# Designing a minibinder against a four-helix bundle protein

A binder for this four-helix bundle protein from Bacteroidota faces a chemical problem: it must cover nonpolar side chains on neighbouring helices while accommodating the charged ones around them, which are costly to strip of water. Every structure and binding effect described here is computed, not measured.

Target sequence: MEEKVLFIEALRTRTRQIAIRCIRLVQDMPRTEEASVLKKQLVRSVSSCGANYRAACRARSRAEFYAKLSITIEEADETLFWLELIEESMICTNADLKTLQQEITEIIKVLSKARKTLSNN

Starting minibinder, 68 residues: DELEEKKRAAFAAMANISDEELEELEEEEEEDEEEDEGLTGEQLFEKALGRLANKSPAFRKALRALAQ

Every replacement is in the binder, and target residues are always identified as such. Each mutant is made from the best design so far and compared with it, and its replacements are kept only where stated.

1. What does valine in place of Glu42 do? The mutant ranks about the same as the start. This helix 3 position keeps its packing against target Ile8 and its backbone hydrogen bond to target Cys57. Valine adds packing on that cysteine and removes a like charge near target Glu9, but binder Leu44 loses contact with target Arg62, so the effects may cancel.

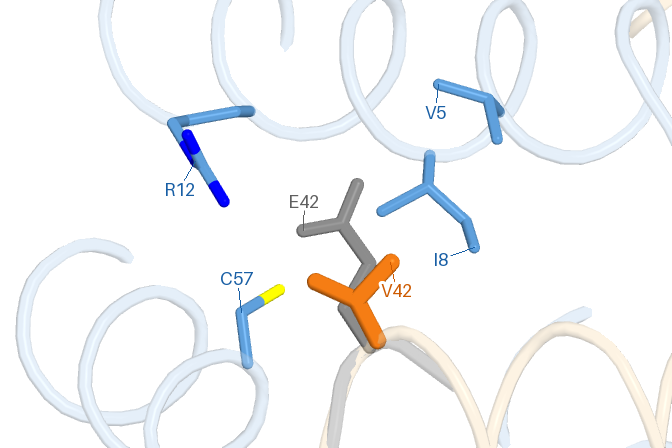
Valine (orange) in place of Glu42 (gray), with target Val5, Ile8, Arg12 and Cys57 in blue. Each close-up shows one of several predicted models, with close polar atoms joined by dashes; the discussion ignores those that don't recur across predictions.

2. How do alanine in place of Leu22, serine in place of Thr40 and methionine in place of Phe45 fare together? The ranking hardly moves. In helix 3, methionine retains target Ile8, Phe65 and Ala114 but gives up target Phe7, Leu11, Tyr53 and Leu111. Ala22 only grazes target Lys113, where leucine packed, and loop residue 40 stays peripheral. New packing by binder Asp36 and Ala48 may compensate.

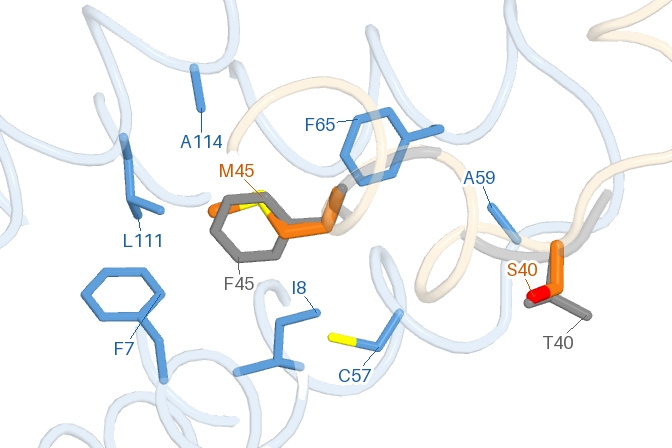
Methionine in place of Phe45 and serine in place of Thr40, near target Phe7, Ile8, Ala59 and Phe65.

3. What follows from alanine in place of Asp19, leucine in place of Gly41 and histidine in place of Leu63? This mutant ranks far lower, and no reliable bound arrangement emerges. Previously, Asp19 paired with target Lys116, Leu63 lay against the target's first helix, and Gly41 in helix 3 made backbone hydrogen bonds to target Cys57 and Ala59. So close an approach may leave no room for leucine, though no replacement is isolated.

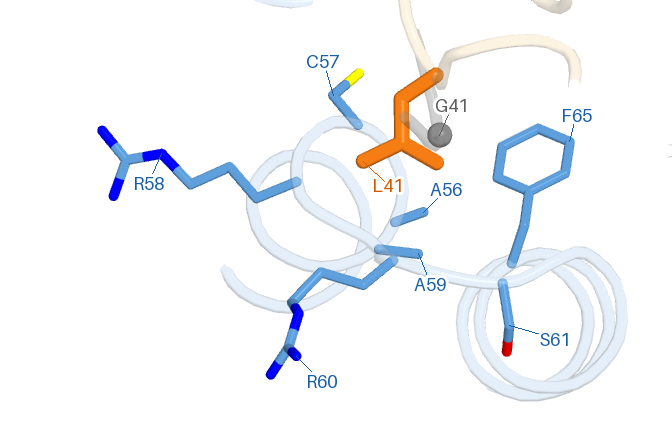
Leucine in place of Gly41, laid onto the earlier design's pose beside target Ala56 through Ser61 and Phe65.

4. What about methionine in place of Phe11, tyrosine in place of Gly41 and glutamate in place of Leu52? Predicted binding is far worse, and the binder's placement is uncertain. Phe11 in helix 1 had covered target Phe7, Ala10, Leu11 and Arg14, while Leu52 met target Lys113 and Thr117. Crowding at position 41 is again plausible, but so is lost packing at the other two.

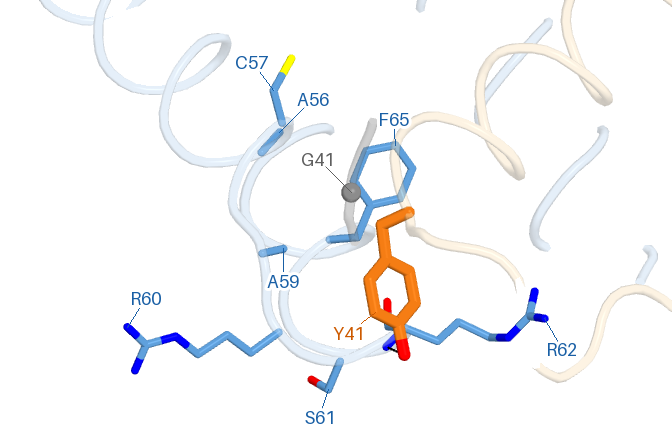
Tyrosine in place of Gly41, near target Cys57, Ala59, Arg62 and Phe65.

5. How does the binder respond to glutamine in place of Asp19, lysine in place of Ala48 and tyrosine in place of Arg51? It ranks far worse. Ala48 in helix 3 rested on target Ala114; lysine reaches target Thr117 and Leu118 but brings positive charge near target Arg62. Gln19 forfeits the salt bridge to target Lys116, while Tyr51 still meets target Thr117. Less favorable electrostatics are a likely cause.

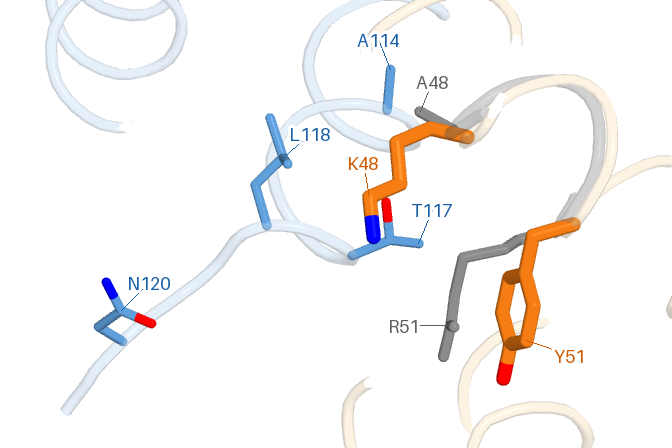
Lysine in place of Ala48 and tyrosine in place of Arg51, with target Ala114, Thr117, Leu118 and Asn120.

6. What is the effect of arginine in place of Leu63? The mutant ranks higher and becomes the best design so far. Leucine in helix 4 packed against target Glu3, Lys4 and Phe7, whereas arginine only brushes the first two. Any benefit may be indirect: helix 1 loses some contacts but gains others, with binder Lys7, Ala10 and Met14 meeting target Ala10, Phe7 and Val110, respectively.

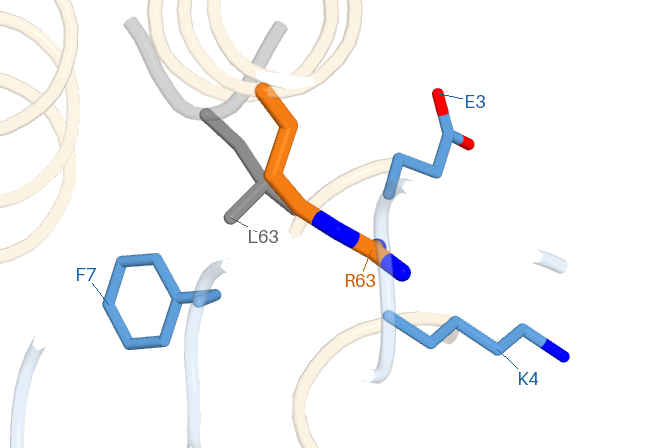
Arginine in place of Leu63, beside target Glu3, Lys4 and Phe7.

7. What happens with aspartate in place of Glu31, valine in place of Glu42 and leucine in place of Arg63? The mutant is predicted to bind worse. Glu42 has a salt bridge to target Arg12 in the best design so far, which valine trades for packing on target Cys57. Leu63 regains its old contacts, while binder Lys7 and Ala10 lose theirs. Loop residue 31 has no lasting contact either way, and the cause remains unclear.

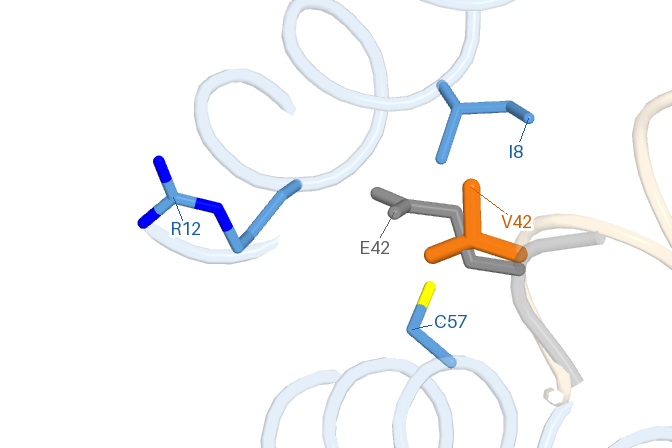
Valine in place of Glu42, with target Ile8, Arg12 and Cys57.

8. How does phenylalanine in place of Glu46 fare? It ranks far lower. The ring keeps this helix 3 position's contacts with target Lys4 and Ile8 and adds target Val5, while helix 1 contacts rearrange. An acid may suit the neighbourhood of that lysine better than a bulky ring does, although no salt bridge is seen there.

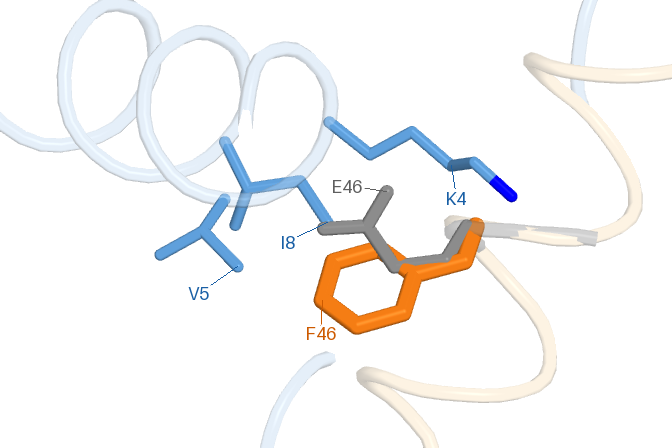
Phenylalanine in place of Glu46, beside target Lys4, Val5 and Ile8.

9. What comes of valine in place of Glu42, histidine in place of Ser56 and leucine in place of Arg63? This mutant is predicted to bind better, and all three are kept. Val42 and Leu63 make the same contacts as in mutant 7, and binder Met14 and Ile17 gain packing on target Lys113. Only His56 separates this sequence from mutant 1, which points to the histidine. Yet it sits in a loop without lasting target contact, so any effect appears indirect.

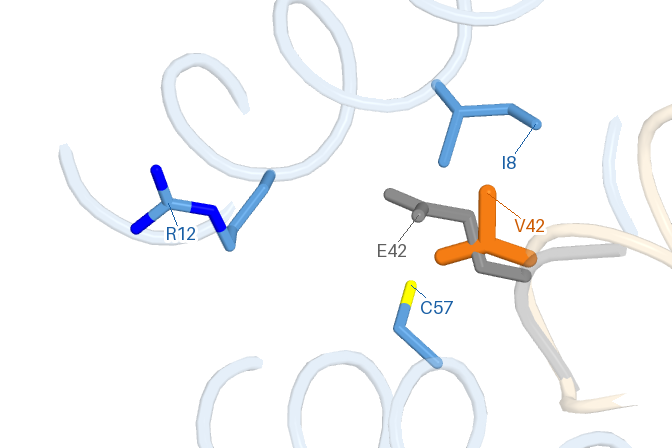
Valine in place of Glu42, shown among target Ile8, Arg12 and Cys57.

10. Where does leucine in place of Thr40 rank? Lower than the best design so far. This loop position still only skims target Cys57 and Ala59, and now target Arg60 too. Binder Val42 loses its packing on target Cys57, and Glu46 on target Val5, suggesting that the larger side chain disturbs helix 3.

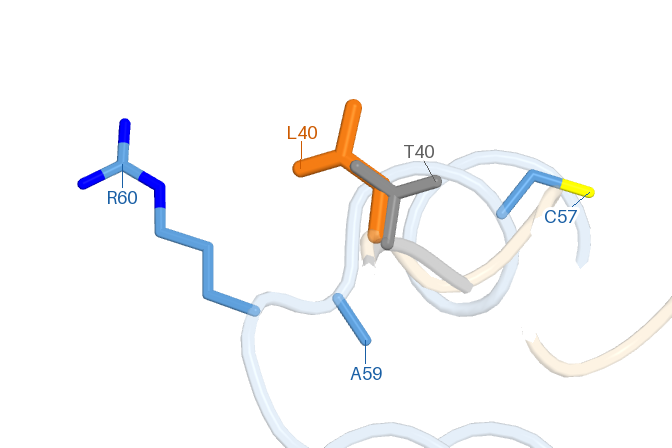
Leucine in place of Thr40, near target Cys57, Ala59 and Arg60.

11. What does glutamate in place of Leu66 do? The mutant is predicted to bind far worse. Leucine in helix 4 covered target Leu6 and Phe7. Glutamate meets target Phe7 and Ala10 and forms a salt bridge with target Arg14, as helix 1 contacts shift. The bridge probably cannot repay the cost of putting a charge against nonpolar surface.

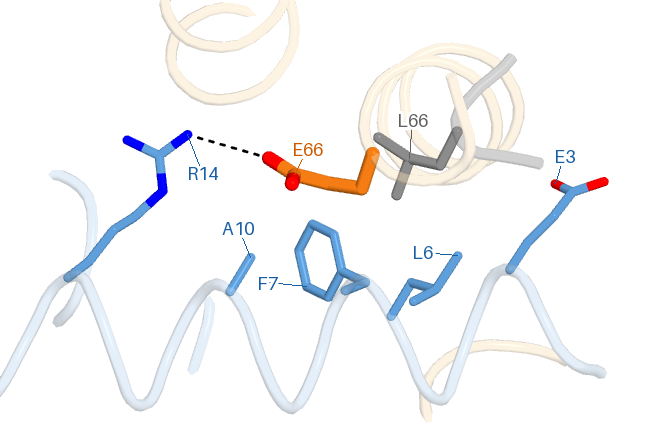
Glutamate in place of Leu66, with target Leu6, Phe7, Ala10 and Arg14.

12. How do isoleucine in place of Glu26 and aspartate in place of Glu31 affect the design? It ranks better, and both are carried forward. In helix 2, Ile26 exchanges a salt bridge with target Lys116 for packing on the same residue, and Asp31 now lightly touches target Arg62. Covering lysine's hydrocarbon stem may be worth more than an exposed ion pair, though neither replacement is tested alone.

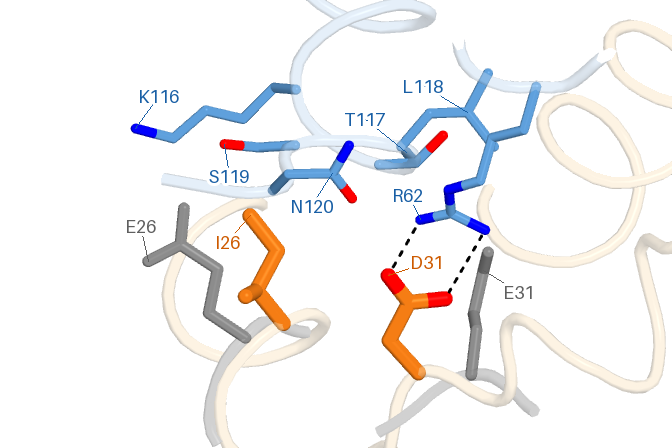
Isoleucine in place of Glu26 and aspartate in place of Glu31, with target Arg62 and Lys116 through Asn120.

13. What about phenylalanine in place of Ala10, aspartate in place of Glu33 and alanine in place of Gly50? The mutant ranks far worse and cannot be placed reliably on the target. Binder Ala10 had packed against target Phe7, Gly50 had grazed target Lys4, and loop residue Glu33 had brushed target Arg62 and Asn120. Added bulk at the two small positions might disrupt the interface or the binder's fold.

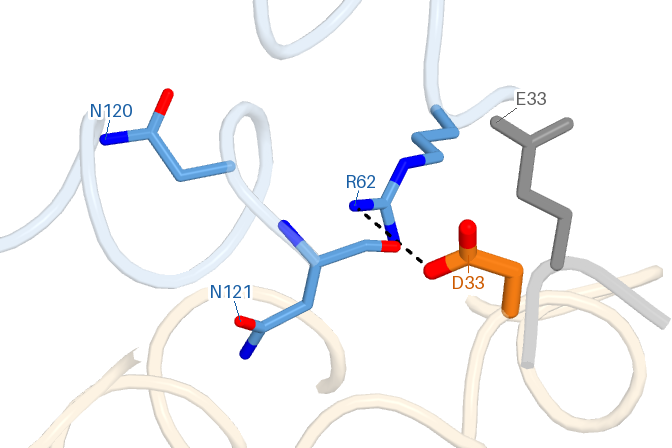
Aspartate in place of Glu33, near target Arg62, Asn120 and Asn121.

14. What results from methionine in place of Phe45, phenylalanine in place of Leu49 and serine in place of Arg51? The mutant ranks far lower. Met45 loses target Leu11, Leu111 and Ala114. Phe49 leaves target Lys4 and Ile8 for target Leu11, Val110 and Ala114, and Ser51 drops a hydrogen bond to the backbone of target Thr117. Moving the ring along helix 3 apparently does not make up for these losses.

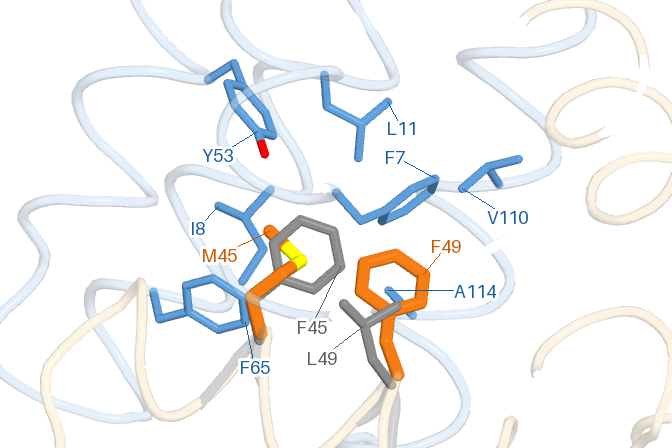
Methionine in place of Phe45 and phenylalanine in place of Leu49, among target Phe7, Ile8, Leu11, Tyr53 and Ala114.

15. How does the binder fare with phenylalanine in place of Leu39 and methionine in place of Phe45? Predicted binding is worse. Loop residue 39 remains at the fringe of target Ala59 through Ser61, while Met45 gives up target Leu11, Tyr53 and Leu111. Thinner packing is a plausible cause, but mutant 2 tolerates methionine, so its cost seems to depend on the surrounding sequence.

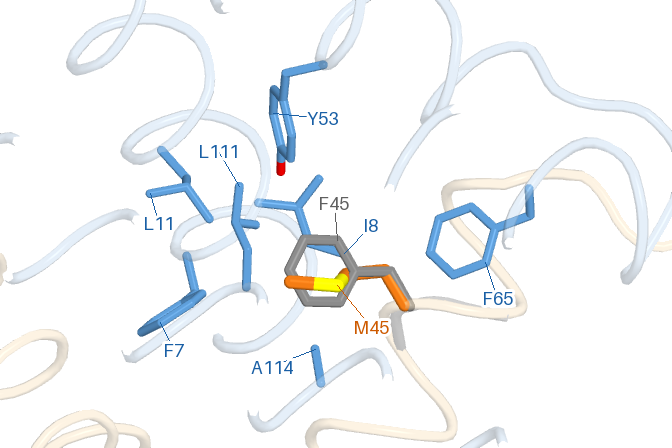
Methionine in place of Phe45, with target Ile8, Leu11, Tyr53, Phe65 and Leu111.

16. What do isoleucine in place of Ala10 and valine in place of Leu49 do? Together they rank far worse. Both positions still meet target Phe7, but the shorter valine no longer reaches target Ile8. Binder Phe45 also loses target Leu111, and Phe59 loses target Phe7. Both new residues branch near the backbone, which may suit these helices poorly.

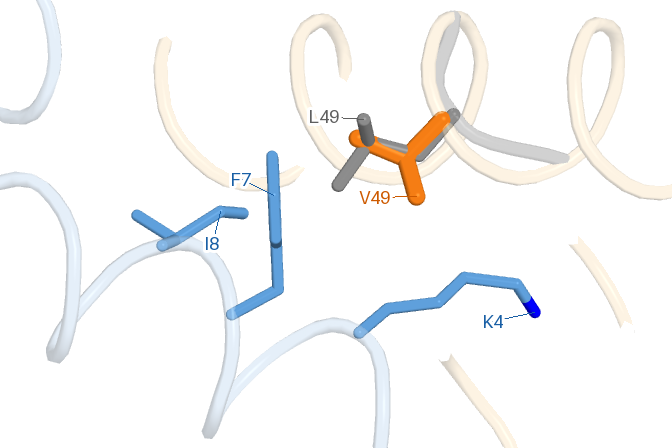
Valine in place of Leu49, beside target Lys4, Phe7 and Ile8.

17. What is the effect of serine in place of Ala15? Predicted binding is essentially unchanged, and alanine stays. Either residue in helix 1 packs against target Lys109 and hydrogen-bonds through its backbone to target Lys113, so the hydroxyl seems to add little. Binder Ile17 loses its own bond to target Lys113 without evident cost.

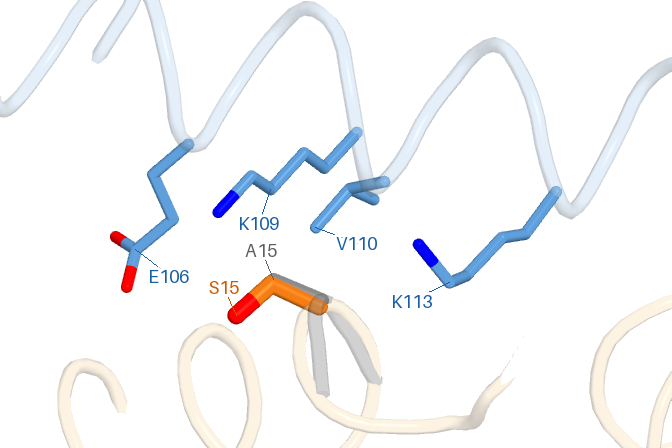
Serine in place of Ala15, with target Glu106, Lys109, Val110 and Lys113.

18. What follows from aspartate in place of Lys7, histidine in place of Leu39 and valine in place of Ala48? The mutant ranks lower. Positions 7 and 39 keep their contacts. Valine packs against target Ala114, Thr117 and Leu118, where alanine only skimmed the first two, but binder Phe45 loses target Leu111. The extra bulk may nudge helix 3 outward, though the other replacements could contribute.

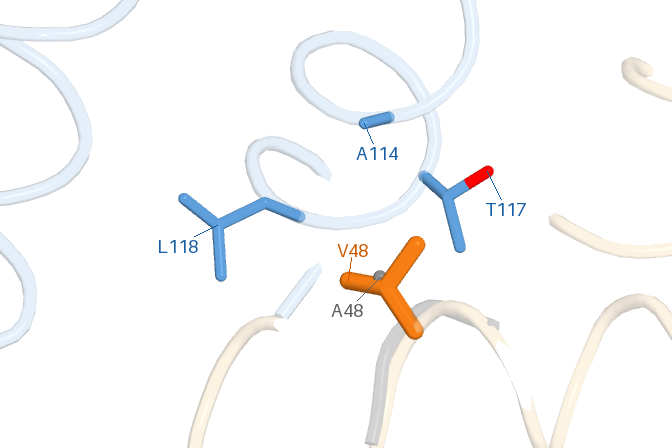
Valine in place of Ala48, near target Ala114, Thr117 and Leu118.

The best design overall is mutant 12, which ranks far higher than the start and has a confidently predicted interface. It carries Ile26, Asp31, Val42 and His56, with position 63 back to leucine.

Final sequence: DELEEKKRAAFAAMANISDEELEELIEEEEDDEEEDEGLTGVQLFEKALGRLANKHPAFRKALRALAQ

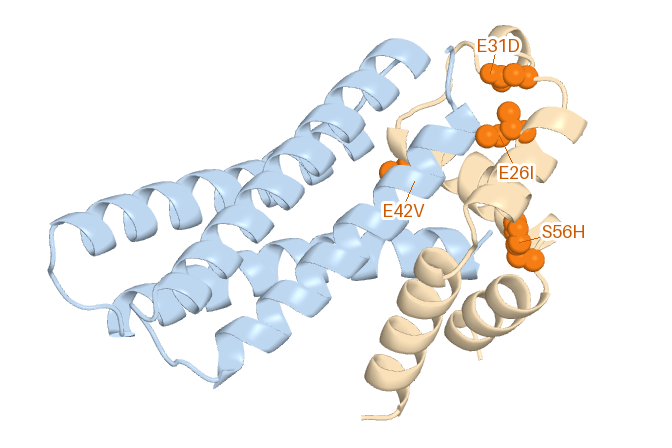
The final complex, with the target pale blue, the binder pale orange and side chains that differ from the start as orange spheres.

The predictions favor a nonpolar centre on binder helix 3: an aromatic ring at 45 among target Ile8, Leu11, Tyr53, Phe65, Leu111 and Ala114, and a leucine at 49 spanning target Lys4, Phe7 and Ile8. Binder Phe11, Met14, Phe59 and Leu66 surround target Phe7, while position 63 accepts leucine or arginine depending on context. At the edges, the favored design uses backbone hydrogen bonds from Gly41 and Val42 to target Ala59 and Cys57, an acid at 36 for target Arg62, and aliphatic side chains at 22 and 26 against target Lys116.

The predictions most directly disfavor glutamate at binder position 66, phenylalanine at 46 and leucine at 40. With less certainty, because the replacements come in groups, they also favor keeping glycine at 41, alanine at 10 and 48 and leucine at 49, and keeping positive charge away from target Arg62.